The target is a small DUF2795 domain-containing protein from Geodermatophilaceae. The site of interest spans loops and neighbouring helices, where acidic side chains mingle with arginines and prolines.

Target sequence: MTTTRTQVLDHIEAAFGHGPVTSDEMREAALASGADQDVLFLLDALPDRQFTSPREIWPHLPDLPVGG

The binder is an antibody Fv, starting from: VH: QVQLVQSGAEVKKPGASVKVSCKGSGYNFAYNVLHWVRQAPGQRLEWIGEIAPKEDYIKYNQKFKGRVTLTVDISASTAYMELSSLRSEDTAVYYCARNGTGTTGPYGLGIWGQGTLVTVSS VL: DVVMTQSPLSLPVTPGEPASISCRSSQSLLVGGGRSSLNWYLQKPGQSPQLLIYGASNRASGVPDRFSGSGSGTDFTLKISRVEAEDVGVYYCMQSLSWPFTFGQGTKVEIK

A model of the two together, with the target as the first chain:
């Protein structure tokens, strides 16, 4: 199964609605959104820091297809 | 062996520009964020910015806004930091650094280049 | 910017004895799950900084177990259980939670 950037974004985008978030906060949001283990595993690869937008995560993840 | 090898020392006059190179080896250069840090004589370390070689992603310390440009050449596995409008207070050792890898993901600035002394004097 | 404050700034030590360095941040460095985004470096004379501790308490690869880190949130400590001659240099804490990443003033450790 090939995880896409769109699938990841669908599970974390809402977390940024209230300001910067950490990878742990993104993982919690994804879990609450019903993300599967592949998405949760990818979010575990993010560094321990705050992110100000979803676009900031891609440098830290494997090269994922954009999806649709 | 993961290594970061930087260009040699430079002497510049005020108002000039300098471009420091940092060649990465022993790892996938395109997939690892590279940071730049400087240290003026007797001063604390100061973070300049970061660049992701394969993504359209650069973050600058606002202190250097308008004077610093970070670029990469992926085919050469080399990153560049250019600092313009040099002043005497820009005299420092400039380092490139890459994240380390730990059991809980990427961490800190774990791998450092040897440093490049830039001296700005009239 | 998050301000990092170290104490002491100078720490003369006797070989074989313990040493302790404090670091405080102006903002909490918690990232969730009990982890803090605080790192420690040693810069030996004439060398590049060397990562010792990441995530407040995790030793980097190859770092001797006499180095340990502790603390959470805003207050952090680096300990050296028995100082050796090779441990001289300047120790820095660094926060990597938010941009710009910032360093403490440094603590110069030297053998007396």
């Amino acid at each position: 199964m090939t995880t896409t950037r769109t699938q990841v974004l669908d599970h974390i985008e809402a977390a940024f609605g209230h300001g910067p978030v950490t990878s742990d906060e993104m993982r919690e949001a994804a879990l609450a959104s019903g993300a599967d283990q592949d998405v949760l595993f990818l979010l575990d690869a993010l560094p321990d820091r705050q992110f100000t937008s979803p676009r900031e995560i891609w440098p830290h993840l494997p090269d994922l297809p954009v999806g649709g | 062996q993961v290594q970061l090898v930087q260009s040699g020392a430079e002497v510049k006059k005020p108002g000039a520009s300098v471009k420091v190179s940092c060649k990465g080896s022993g790892y996938n250069f395109a997939y690892n964020v590279l940071h730049w840090v400087r240290q003026a004589p007797g001063q604390r370390l100061e973070w300049i910015g970061e660049i992701a070689p394969k993504e359209d992603y650069i973050k600058y310390n606002q202190k250097f806004k308008g004077r610093v440009t970070l670029t990469v050449d992926i085919s050469a596995s080399t990153a560049y930091m250019e600092l313009s409008s040099l002043r005497s207070e820009d005299t420092a050792v400039y380092y490139c650094a890459r994240n380390g890898t730990g059991t809980t993901g990427p961490y800190g600035l774990g791998i450092w280049g040897q440093g490049t002394l830039v001296t700005v004097s009239s | 910017d998050v301000v990092m404050t170290q104490s002491p700034l100078s720490l003369p030590v006797t070989p074989g004895e313990p040493a302790s360095i404090s670091c405080r941040s102006s903002q909490s460095l918690l990232v969730g799950g009990g982890r803090s985004s605080l790192n420690w470096y040693l810069q030996k004379p004439g060398q590049s900084p060397q990562l010792l501790i990441y995530g407040a308490s995790n030793r980097a690869s190859g770092v001797p177990d006499r180095f340990s880190g502790s603390g959470s949130g805003t207050d952090f400590t680096l300990k050296i259980s028995r100082v050796e001659a090779e441990d001289v240099g300047v120790y820095y804490c660094m926060q990597s939670l938010s941009w710009p990443f910032t360093f403490g003033q440094g603590t110069k450790v030297e053998i007396k």

Numbering is sequential along each chain and follows no antibody scheme. At the outset, the heavy chain mainly covers the stretch around target E56, P59 and D63, the light chain faces target T22, D24 and D48, and both reach target R49.

All structures here, and all verdicts on binding, are computed rather than measured. Each step edits the current lead, the best design so far.

Step 1. True or false: heavy-chain V33N + light-chain R35H would cost the binder some predicted binding.

Result: True, a great deal is lost. In the lead, heavy-chain V33 rests on target P59, and light-chain R35 forms salt bridges with target D24 and D48. The variant has no reliable pose. Polar asparagine may suit the proline poorly, and a short, mostly neutral histidine is unlikely to replace arginine, but the effects cannot be separated.

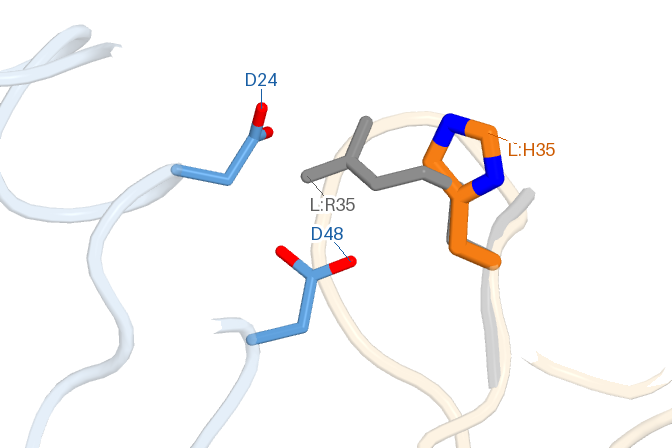
Light-chain R35H, overlaid on the earlier pose near target D24 and D48, with the old side chain gray, the new one orange and target residues blue. Throughout, dashed lines are the polar contacts of just the one model drawn; only those that persist from model to model count as bonds in the text.

Step 2. Does heavy-chain V33A + light-chain R35L compromise predicted binding relative to the current lead?

Result: Yes, severely. Again the binder cannot be placed with confidence. Alanine offers target P59 less surface, and leucine has no charge for the target's aspartates, so either edit could be responsible.

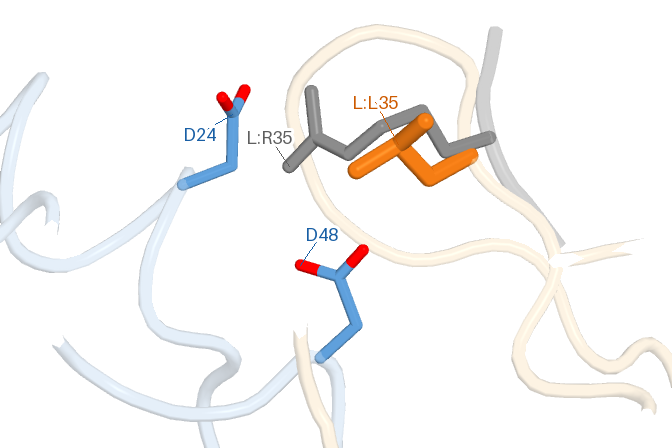
Light-chain R35L, overlaid on the earlier pose beside target D24 and D48.

Step 3. True or false: light-chain V31I + R35K makes for a weaker predicted binder.

Result: True, far weaker. Light-chain V31 normally sits against target T22 and D48, and its backbone hydrogen-bonds to that threonine. The new contacts are uncertain. Isoleucine may crowd the spot, or lysine, though still positive, may fail to span the aspartates as arginine's broad tip does.

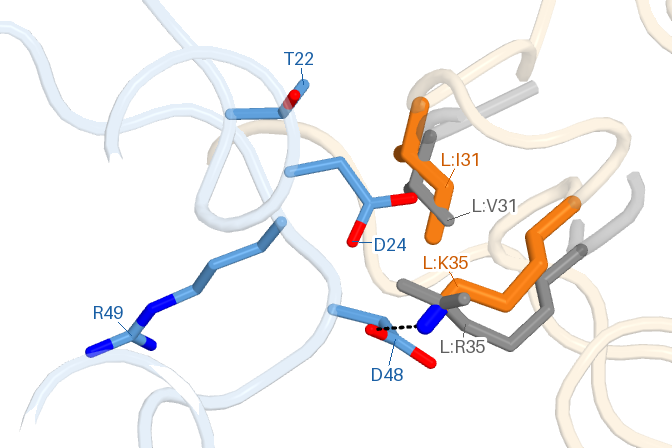
Light-chain V31I + R35K with target T22, D24, D48 and R49.

Step 4. Is light-chain G32Y + W99Y expected to hold the target more firmly than the current lead does?

Result: No, much less firmly. Light-chain W99 lies against target R49 and E56, while light-chain G32 only grazes target D24. No dependable pose emerges. Tyrosine could be too small to replace the tryptophan, too bulky to replace the glycine, or both.

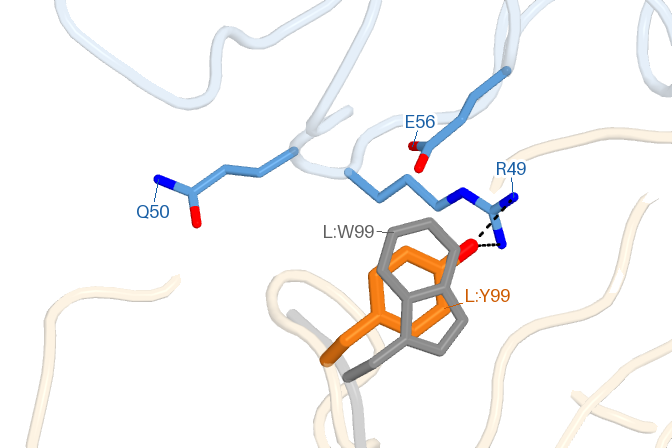
Light-chain W99Y with target R49, Q50 and E56.

Step 5. How does predicted affinity change with heavy-chain E55W?

Result: It falls. The glutamate forms a salt bridge with target R5 and leans on target W58 and P59. The variant's placement is unclear, but extra aromatic surface apparently does not make up for the missing charge.

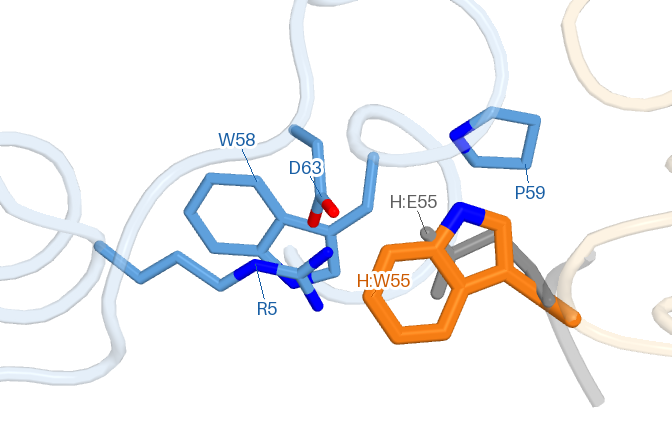
Heavy-chain E55W, overlaid on the earlier pose near target R5, W58, P59 and D63.

Step 6. True or false: heavy-chain E55V would give up some predicted binding.

Result: True, binding is predicted to drop. This pose is uncertain too. Since both a large and a small hydrophobic residue fall short, the likely common cause is losing the pairing with target R5.

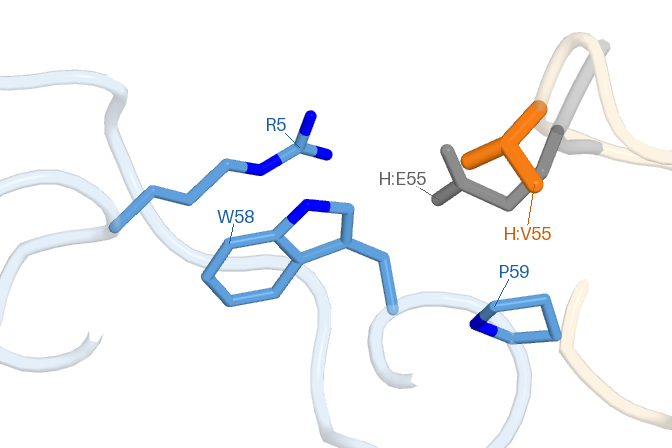
Heavy-chain E55V with target R5, W58 and P59.

Step 7. Does heavy-chain E50D compromise modelled binding?

Result: Yes, by a wide margin. Heavy-chain E50 makes a salt bridge with target R49. Aspartate keeps the charge but is one carbon shorter, which suggests that reach matters, though there is no trustworthy pose to confirm it.

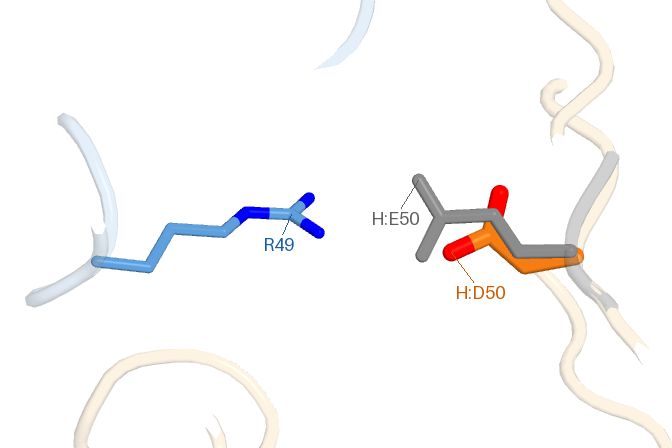
Heavy-chain E50D, overlaid on the earlier pose beside target R49.

Step 8. True or false: heavy-chain Y31F weakens predicted binding.

Result: False; it barely shifts. Phenylalanine rests against target D63 as tyrosine does, so the hydroxyl seems dispensable. A tie does not displace the lead.

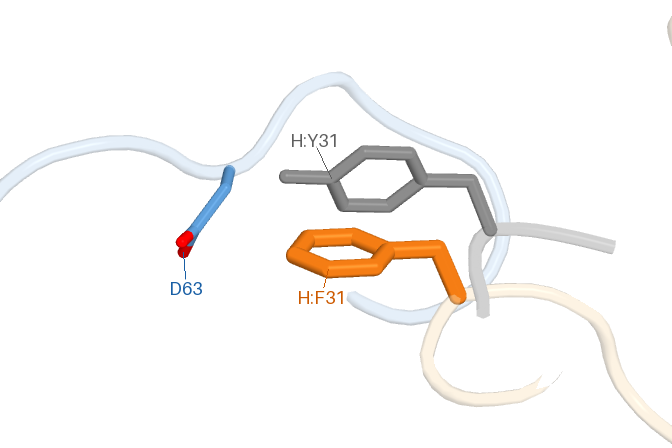
Heavy-chain Y31F with target D63.

Step 9. Does heavy-chain Y57V leave the target more firmly bound in the prediction?

Result: No, about as firmly. The tyrosine covers target E56 and P59, whereas valine merely brushes target R55. The ring's packing appears to contribute little overall.

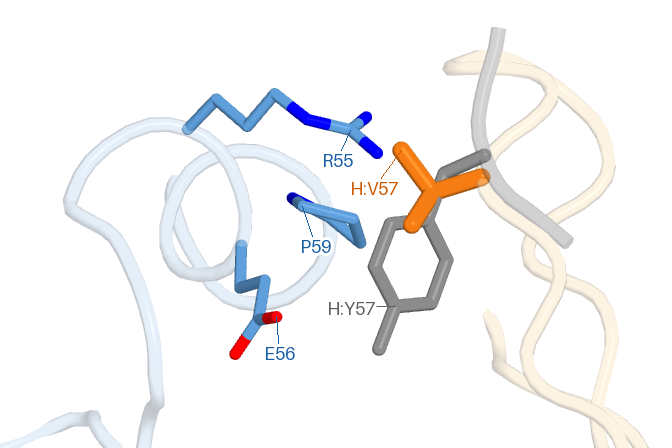
Heavy-chain Y57V with target R55, E56 and P59.

Step 10. What happens to predicted affinity with light-chain V31H?

Result: It falls, and the starting design remains the lead. Compact valine fits against target T22 and D48. A larger, more polar ring may fit less comfortably, although the variant's pose is too uncertain to tell.

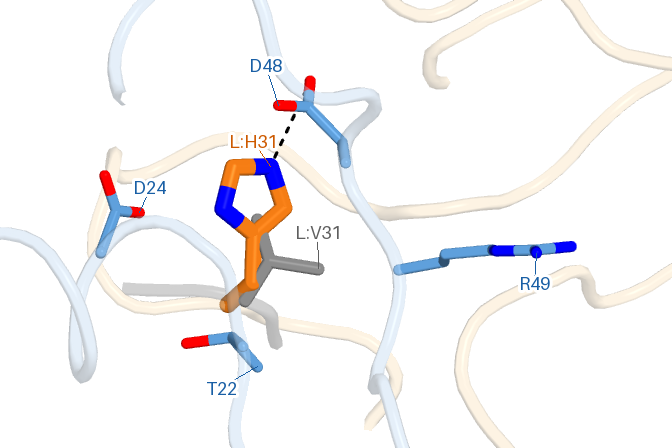
Light-chain V31H with target T22, D24, D48 and R49.

Step 11. True or false: heavy-chain K54R + light-chain G33K would cost some predicted binding.

Result: False; predicted binding improves, and both edits carry forward. Heavy-chain R54 keeps lysine's salt bridge to target D63, packs against that residue, and adds hydrogen bonds to the backbone of target W58 and L61. The gain comes despite like charges sitting close: heavy-chain R54 near target R5, and heavy-chain E55 near target D63. Light-chain K33, like the glycine before it, hardly meets target D24 here. The contacts point toward arginine's richer hydrogen bonding, but neither edit is tested alone.

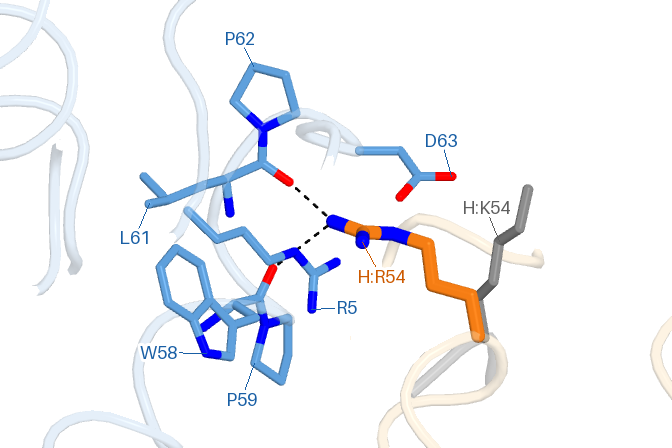
Heavy-chain K54R with target R5, W58, P59, L61, P62 and D63.

Step 12. Does heavy-chain N99E compromise predicted binding relative to the current lead?

Result: No, it is an improvement, and the edit joins the lead. The asparagine, in the third heavy-chain binding loop, has no steady contact, while glutamate forms a salt bridge with target R49. That pairing probably explains the gain, even as light-chain R35 ends up near the similarly charged target R27.

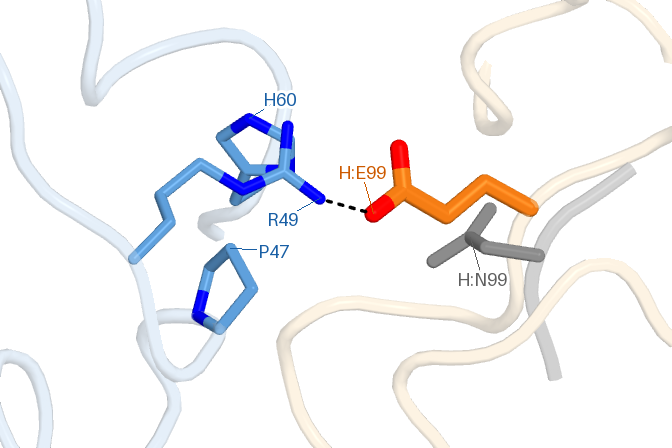
Heavy-chain N99E with target P47, R49 and H60.

Step 13. True or false: light-chain K33N makes the design a weaker predicted binder.

Result: False; little changes, and lysine stays. In the current lead's model, light-chain K33 now forms a salt bridge with target D24, whereas asparagine only skims target D24 and R27. A bridge that comes and goes between models may be worth little.

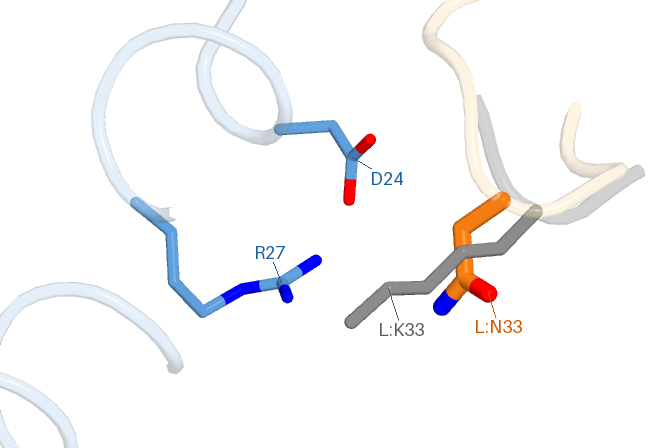
Light-chain K33N with target D24 and R27.

Step 14. Should we expect light-chain S37K to grip the target more firmly than the current lead?

Result: No, the predicted grip is looser. Lysine keeps serine's hydrogen bond to the backbone of target D48 and adds packing and a salt bridge there, but it also brings positive charge close to target R49. The pose shifts: some new packing appears, while heavy-chain E55 loses its packing on target W58, and heavy-chain Y57 and K59 lose theirs on target E56. Repulsion and displacement plausibly outweigh the new bridge.

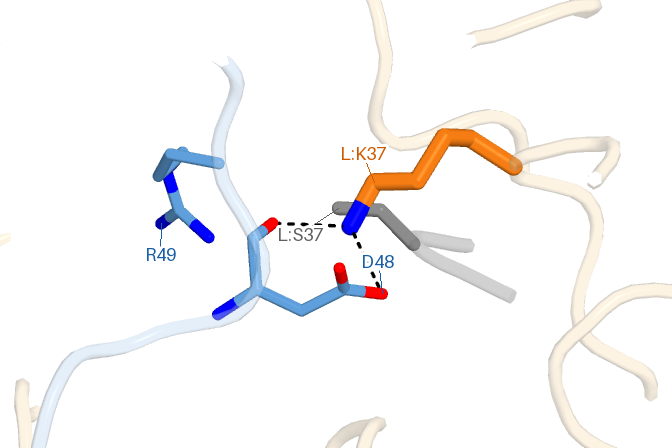
Light-chain S37K with target D48 and R49.

Step 15. How does predicted affinity respond to heavy-chain R54W + light-chain L97Q?

Result: It falls. Tryptophan gives up the salt bridge to target D63 and the hydrogen bonds to the target backbone, scarcely reaching target P62. Glutamine keeps leucine's backbone hydrogen bond and packing with target Q50 but no longer lies against target R49. Either loss could matter, and contacts gained elsewhere evidently do not compensate.

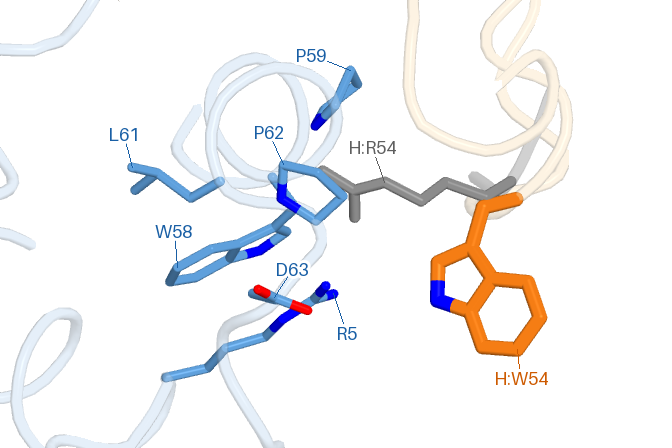
Heavy-chain R54W with target R5, W58, P59, L61, P62 and D63.

Step 16. True or false: heavy-chain G102R would sacrifice some predicted binding.

Result: False; the design gains predicted binding and becomes the lead. Glycine makes only glancing contact with target A45. Arginine lies along target F41 and A45 and hydrogen-bonds to the backbone of that phenylalanine. Its long stem and polar tip seem well suited to extending the interface onto this helix.

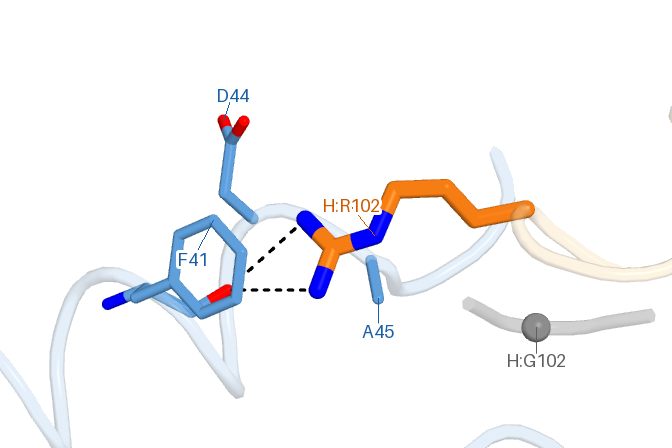
Heavy-chain G102R with target F41, D44 and A45, the old binder overlaid on the new pose.

Step 17. Does light-chain V31H + R35Y compromise computed binding?

Result: Yes, heavily. Histidine still packs against target D48, also rests on target T22, and trades the backbone hydrogen bond to that threonine for a hydrogen bond to target D24. Tyrosine makes no steady contact, so arginine's salt bridges to target D24 and D48 disappear. That loss is a likely contributor, but light-chain V31H already hurts on its own in step 10 and may share the blame.

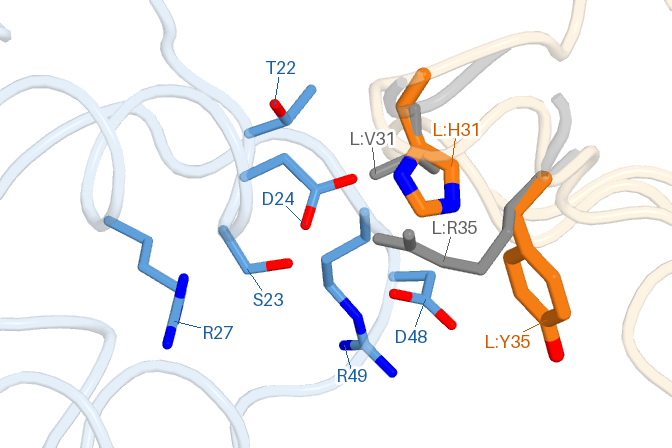
Light-chain V31H + R35Y with target T22, S23, D24, R27, D48 and R49.

Step 18. True or false: light-chain L97Y yields a weaker predicted binder.

Result: False; the two are about level, and leucine stays. Tyrosine keeps the backbone pairing and packing with target Q50, adds a hydrogen bond to it, and packs against target T22 in place of target R49. The exchange seems to balance out.

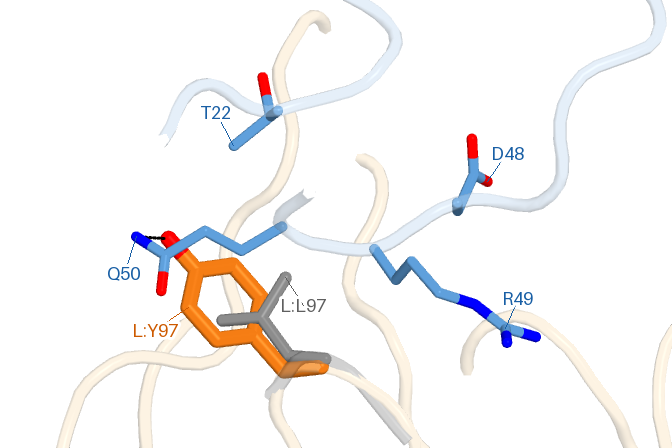
Light-chain L97Y with target T22, D48, R49 and Q50.

The best design overall is the lead from step 16, carrying heavy-chain K54R + N99E + G102R and light-chain G33K. It is predicted to bind far better than the start, and its interface is modelled with confidence.

Final sequence: VH: QVQLVQSGAEVKKPGASVKVSCKGSGYNFAYNVLHWVRQAPGQRLEWIGEIAPREDYIKYNQKFKGRVTLTVDISASTAYMELSSLRSEDTAVYYCAREGTRTTGPYGLGIWGQGTLVTVSS VL: DVVMTQSPLSLPVTPGEPASISCRSSQSLLVGKGRSSLNWYLQKPGQSPQLLIYGASNRASGVPDRFSGSGSGTDFTLKISRVEAEDVGVYYCMQSLSWPFTFGQGTKVEIK

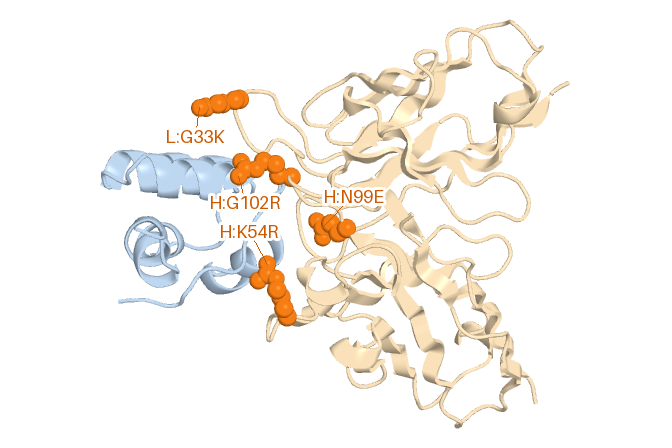
The whole final complex, with the target pale blue, the binder pale orange, and heavy-chain K54R + N99E + G102R and light-chain G33K as orange spheres.

So what does this target want? The predictions favor complementary charges on side chains of suitable reach. On the heavy chain, that means E55 facing target R5, E99 facing target R49, and R54 engaging target D63 and the nearby backbone, although that arginine is only assessed in paired edits. Heavy-chain R102 adds packing and a hydrogen bond along the helix bearing target F41 and A45. Glutamate is also strongly preferred to aspartate at heavy-chain position 50 in the starting design, though its salt bridge is not among the final contacts.

On the light chain, the predictions favor R35 across target D24 and D48, compact V31 beside target T22, small S37 at the backbone of target D48, and W99 against target R49 and E56. Every variant lacking light-chain R35 or W99 fares far worse, though each also carries a second edit. Heavy-chain positions 31 and 57 and light-chain positions 33 and 97 look more forgiving.

The predictions argue against swapping the main charged contacts for hydrophobic residues, putting histidine at light-chain position 31, or reaching for target D48 with a positive charge that also lands beside target R49.